# Reshaping a minibinder against a DUF1844 protein

A glycine sits in the helical binding face of this target, a bacterial DUF1844 domain-containing protein. With no side chain, it leaves the helix backbone open between a threonine and a serine on neighboring turns. A 69-residue minibinder lay across this face, using mainly its second and third helices.

Target sequence: MVEGKSNQESKVYTQTFLGLVQSIAAAGMAQLGKMANPVTGKVEKNLEQAQSSIAMLEMLKAKTKSNLDKNEETVLDTVLTNLRLNFVEEAKKSQEKPSKSEDTKKEPAKEKDAKSEQG

Starting binder: NSSMSKKELKKLQKKLFKKLKKVAKKVSPHAYEIAKFLEDNAFNEEQAILIAAVFIMELEEQLKEQQQQ

Predicted complex (target, then binder):
């Protein structure tokens, strides 16, 4: 397989996009309780917010379809797969403990249309 | 006890995205477009804040590497 010589500008594009992808993945891992939240300094688990991070990566993949080079696509797919596996693992742990972890914040505004869903 | 109110989250989100866009613009035009994409597509304030904070750190490292050359 012959790869054309990429200039340093292409590497900057790839590094920046992969930085975004990794940032979303890190948010998801923090929301799974796998690392401290760098904003709050706390380790907390919120499966709804972790699921939103996965959804954002899926949206990113859809919006960049046919616009990623092979490395970018591979990293995005790998990160998404890994985050999904960790999500399932943490969701399974929550089922083994009969405590409620999900609170009022479970109403994510996935649809940006303004629906007054006042409880 | 360090939960932030919704008002504080929105204020922090605005501050972080303002900084993110400023740093991204120094890195490259494409980094700026990616920062704007994140701002336009974040699902909720807590997610947006966390992602922006991490992305700022990553972009600042890229900027340091560019300036050291």
């Amino acid at each position: 397989m012959v790869e054309g010589k990429s200039n340093q500008e292409s590497k900057v594009y790839t590094q920046t996009f992969l930085g975004l992808v990794q940032s979303i993945a890190a948010a998801g891992m923090a929301q799974l309780g796998k690392m401290a939240n760098p904003v709050t300094g706390k380790v907390e688990k919120n499966l709804e917010q972790a699921q939103s991070s996965i959804a954002m990566l899926e949206m990113l993949k859809a919006k960049t379809k046919s616009n990623l080079d092979k490395n970018e696509e591979t990293v995005l797919d790998t990160v998404l797969t890994n985050l999904r596996l960790n999500f399932v693992e943490e969701a399974k742990k929550s089922q083994e403990k009969p405590s409620k972890s999900e609170d009022t914040k479970k109403e994510p505004a996935k649809e940006k249309d303004a629906k007054s869903e006042q409880g | 006890n360090s939960s932030m109110s919704k008002k504080e989250l929105k204020k922090l989100q605005k501050k972080l995205f303002k900084k993110l866009k400023k740093v991204a613009k120094k890195v490259s035009p494409h980094a700026y477009e990616i920062a704007k994409f994140l701002e336009d597509n974040a699902f909720n304030e807590e997610q947006a804040i966390l992602i922006a904070a991490v992305f700022i750190m990553e972009l600042e490292e890229q900027l340091k590497e560019q300036q050291q050359q």

All structures and binding effects here were computed, and none was measured. Each variant was built on the working design, the best so far, and compared with it. Swaps always refer to binder residues.

## N41D

In helix 2, the binder's N41 rested against target M59. With N41D, the variant was predicted to underperform the starting design.

It could not be placed reliably on the target, so no contacts explained the loss. A negative charge may have been unwelcome beside the nonpolar methionine.

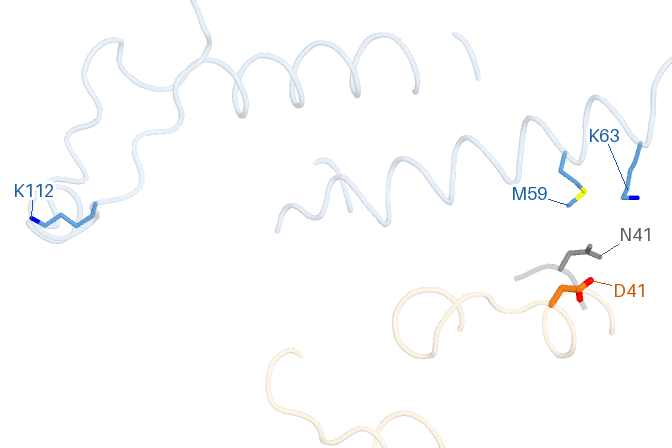
N41D near target M59 and K63, with the old side chain gray, the new one orange and target residues blue. Each close-up shows one of several predicted models, with close polar atoms joined by dashes; the text goes by what most predictions agree on, which may be fewer bonds.

## N44G

The binder's loop residue N44 only grazed target S52. Upon N44G, the modelled complex formed about as readily.

Glycine made no lasting contact, suggesting that the asparagine had contributed little. The swap was not kept.

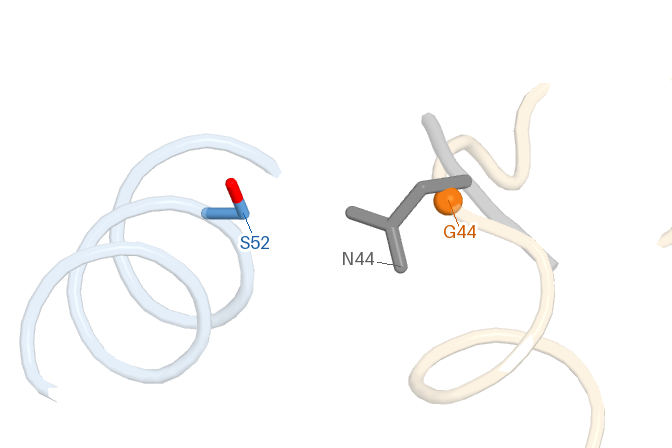
N44G beside target S52.

## E46Y/Q62E

In helix 3, the binder's E46 hydrogen-bonded to target Q49, and its Q62 to target T16 and the Q15 backbone. For the binder carrying E46Y/Q62E, predicted association was disfavored.

No dependable binding arrangement emerged. Either swap could have disturbed those hydrogen bonds, since tyrosine is much bulkier than glutamate, and glutamate lacks glutamine's donor group.

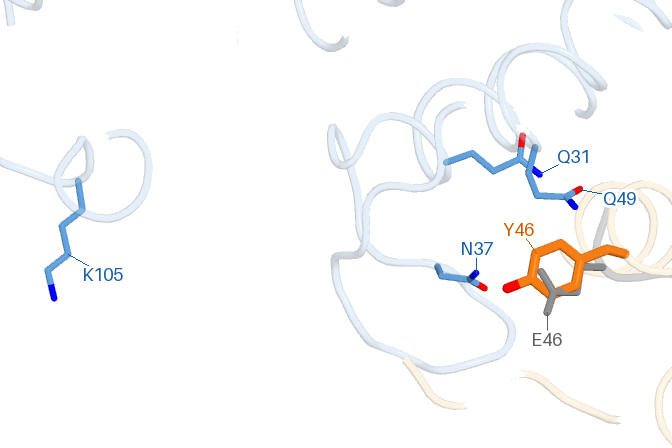
E46Y with target Q31, N37 and Q49.

## Q47M/L50Q

The binder's Q47 hydrogen-bonded to the backbone of target S52, while its L50 nestled against target A27, N37 and P38. The predicted outcome of Q47M/L50Q was a loss in engagement.

M47 touched target S52 without the hydrogen bond. Q50 gained a bond to target Q49 but left A27, and the binder's V54 reached target P38. The new contacts may not have repaid the lost ones.

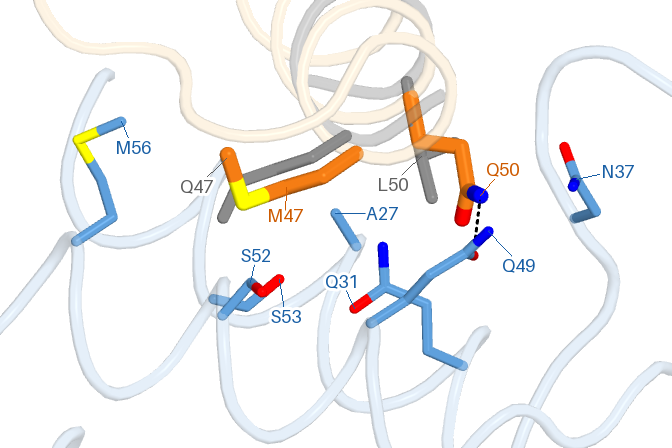
Q47M/L50Q among target A27, N37, Q49 and S52.

## Q47L/V54A

Q47L again replaced the glutamine bonded to target S52, and V54A shortened a helix 3 valine that touched target S23. The pair was predicted to underperform the working design.

Its position on the target was too uncertain to interpret, though trimming the valine plausibly removed useful packing.

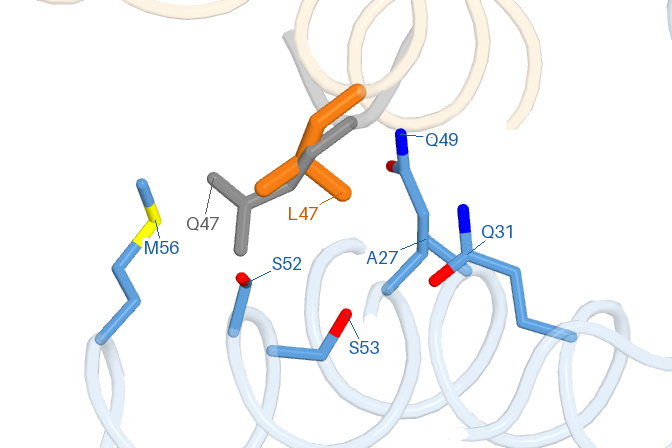
Q47L with target Q31, Q49, S52 and S53.

## Q47A/V54Y

Q47A/V54Y changed the same two positions, facing target S52 and S23 respectively. Upon these swaps, the modelled complex formed more readily, and both entered the working design.

A47 only skimmed the target, and the binder's I51 lost contact with target A27. However, Y54 spread across target S23, A26, A27 and P38. A broad ring probably suited this patch of small side chains bordered by a proline, although neither swap was tested alone.

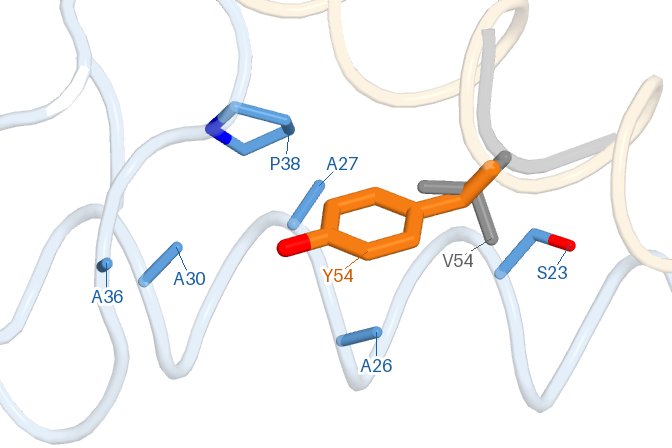
V54Y against target S23, A26, A27 and P38.

## S28Y/E58D

The binder's loop residue S28 brushed target V12, and its E58, in helix 3, lay over the target's glycine, G19. With S28Y/E58D, predicted association was less favorable than for the working design.

Y28 leaned on target V12, D58 still met G19, and the binder's Y54 gained a hydrogen bond to the target's A36 backbone. These contacts did not explain the loss. Aspartate's poor fit in helices may have contributed.

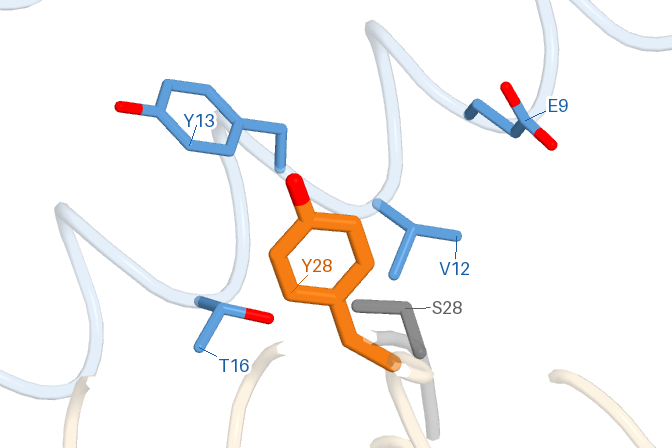
S28Y near target V12 and Y13.

## N41H/E58F

N41H replaced the asparagine on target M59, and E58F the glutamate over target G19. The outcome for computed engagement was an improvement, and both swaps were carried forward.

H41 stayed on target M59, while F58 covered target T16 as well as G19. A flat, nonpolar ring can lie close to the backbone that glycine exposes, which may explain the gain, though histidine could have shared in it.

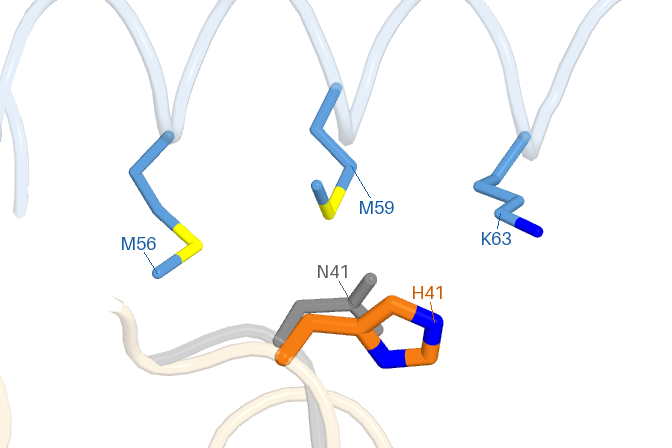
N41H with target M56, M59 and K63.

## I34A/Y54F

In helix 2, the binder's I34 touched target T16, F17 and L20, while its Y54 covered the patch around target A26 and bonded to the A36 backbone. I34A/Y54F roughly matched the working design in predicted binding and was not adopted.

A34 made only faint contact. F54 kept the ring's packing partners without the hydrogen bond, suggesting that the ring mattered more than its hydroxyl.

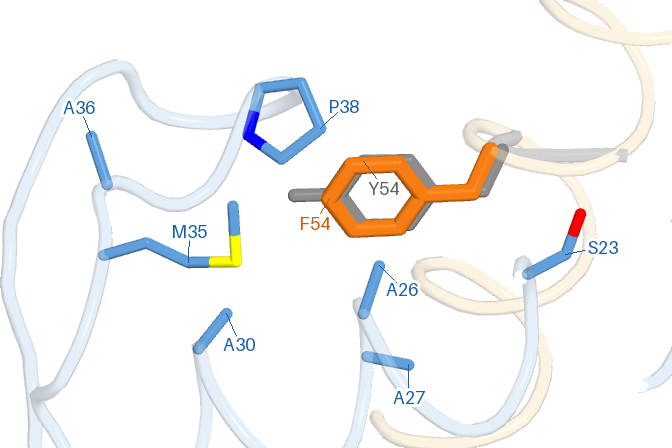
Y54F with target S23, A26, A27, A36 and P38.

## F58M

The binder's F58 spanned target T16 and G19. Upon F58M, the complex was predicted to form less readily.

M58 retained only target G19. Although the binder's Q62 and E65 gained contacts around target Q15, its N44 lost target S52. This single swap supported a role for the ring, whose broad face probably covered the site better than a flexible chain.

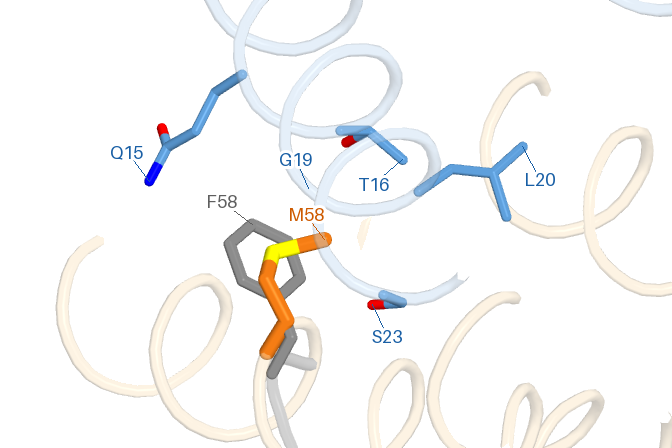
F58M over target T16 and G19.

## F37V/F55R

The binder's F37 pressed against target L60 and K63. Its F55 sat on target G19, L20 and S23, with a backbone hydrogen bond to that serine. For F37V/F55R, predicted association was strongly disfavored.

No trustworthy model of the complex resulted. Shrinking one ring to valine and putting a charge beside target L20 could both have damaged the nonpolar center of the interface.

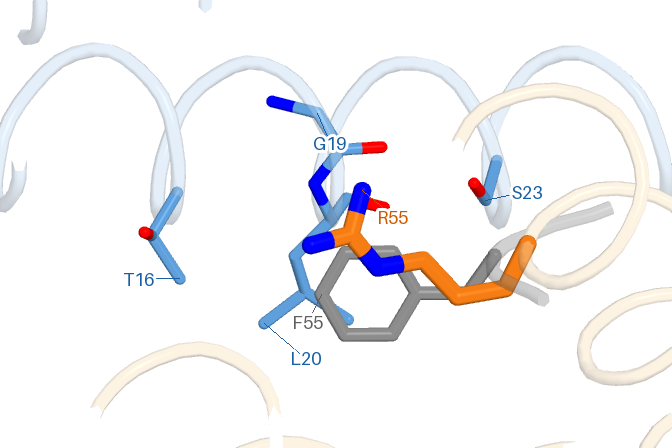
F55R with target G19, L20 and S23.

## A53P/F58L

In helix 3, the binder's A53 lightly touched target V39, and its F58 covered target T16 and G19. The outcome of A53P/F58L was a large loss in predicted engagement.

P53 remained marginal, and L58 reached only target G19. Proline lacks the backbone hydrogen needed in mid-helix, so it probably strained helix 3, compounding the loss of the ring.

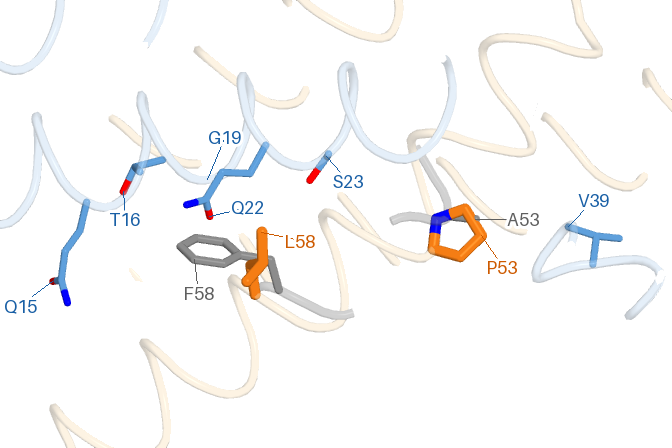
A53P/F58L with target T16, G19 and V39.

## L38I/Y54M

The binder's L38, in helix 2, bridged target L20 and M56, while its Y54 stretched from target S23 to the A36 and P38 loop. L38I/Y54M fell short of the working design in predicted binding.

I38 lost target M56, M54 lost target A27 and the A36 bond, and the binder's I34 slipped off target F17. Both replacements were hydrophobic, so shape was the likelier problem.

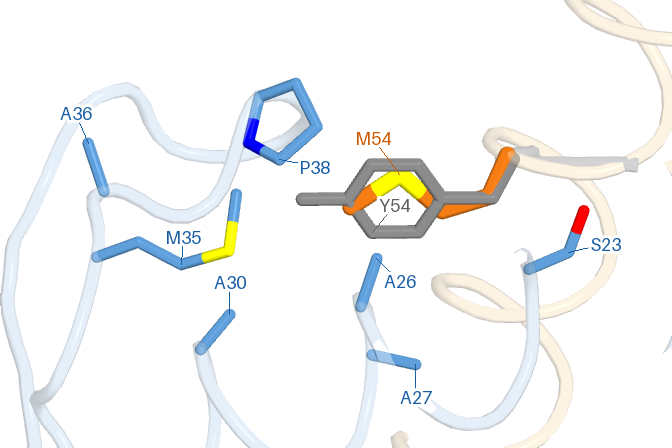
Y54M near target S23, A26, A27 and P38.

## H30P

At the start of helix 2, the binder's H30 leaned on target Y13. Upon H30P, the modelled complex formed more readily, and the swap joined the working design.

P30 touched both target V12 and Y13. Proline fits well in a helix's first turn, where it may have steadied the backbone while offering these residues a nonpolar ring.

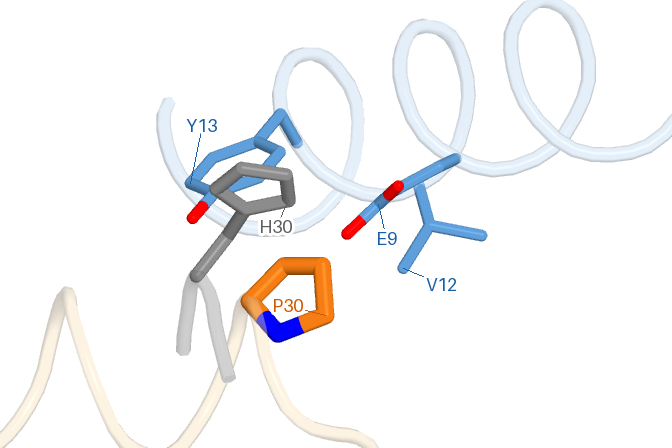
H30P beside target V12 and Y13.

## I34A

I34A, now alone, trimmed the isoleucine contacting target T16, F17 and L20. Predicted association was on par with the working design, which kept I34.

A34 scarcely reached the target, and the binder's F55 lost target T16 and its bond to S23. Meanwhile, the binder's P30 gained target T16, and its L38 gained target I24 and M56. These neighbors may have compensated.

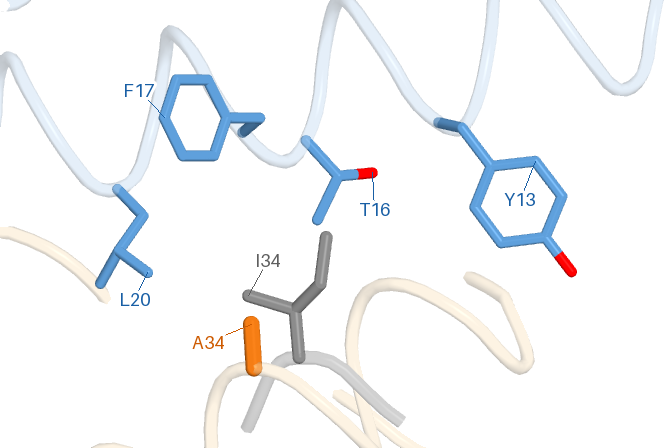
I34A with target T16, F17 and L20.

## N44K

By this point, the binder's loop residue N44 sat against target S52. The predicted outcome of N44K was a loss in engagement.

K44 still touched that serine, and the binder's L38 gained target M56, so the contacts offered no clear reason.

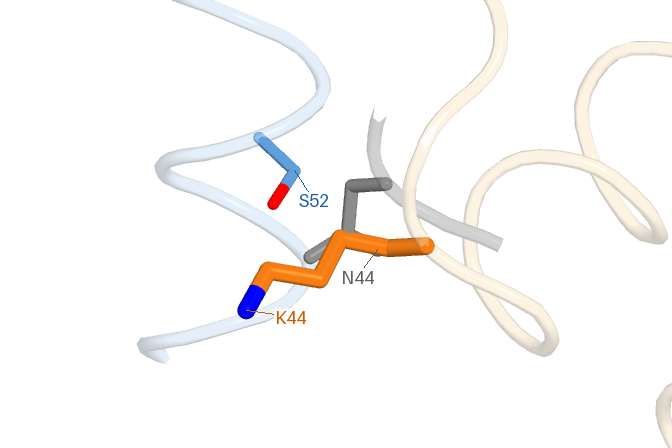
N44K next to target S52.

## H30P/N41H/Q47A/V54Y/E58F

The best design carried these five swaps and was predicted to bind far better than the start, with a confidently modelled interface.

Final binder: NSSMSKKELKKLQKKLFKKLKKVAKKVSPPAYEIAKFLEDHAFNEEAAILIAAYFIMFLEEQLKEQQQQ

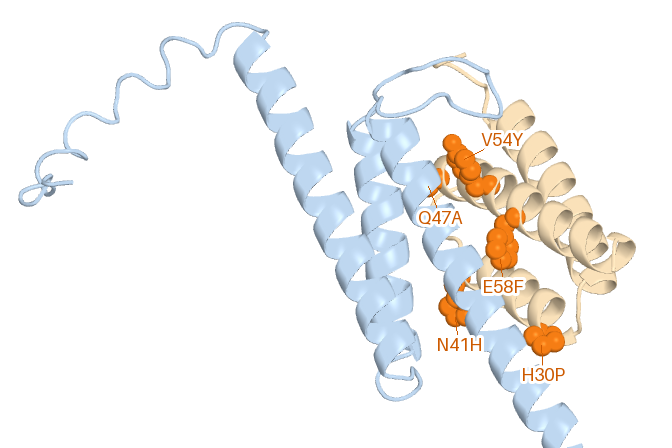
The final complex, with the target pale blue, the binder pale orange and the changed side chains as orange spheres.

## What this target wants

The predictions favored three aromatic side chains on binder helix 3. Position 54 suited a ring over target S23, A26, A27 and P38, with the hydroxyl apparently optional. F55 lay on target G19 and L20, and F58 covered target T16 and G19, where methionine did worse. The binder's L50 and I51 extended this nonpolar surface around target A27.

On helix 2, the favored design had proline at 30 against target V12 and Y13, phenylalanine at 37, leucine at 38 and histidine at 41. Alanine was tolerated at 34 and, alongside Y54, at 47. Around the rim, the binder's E33, E46 and Q62 hydrogen-bonded to target Y13, Q49 and Q15, respectively.

The predictions argued against aspartate at binder position 41 and lysine at 44. With less certainty, because the swaps came in pairs, they also favored keeping the rim's hydrogen bonds and avoiding polar side chains at 50 and 55, loss of the ring at 54, and proline in the middle of helix 3.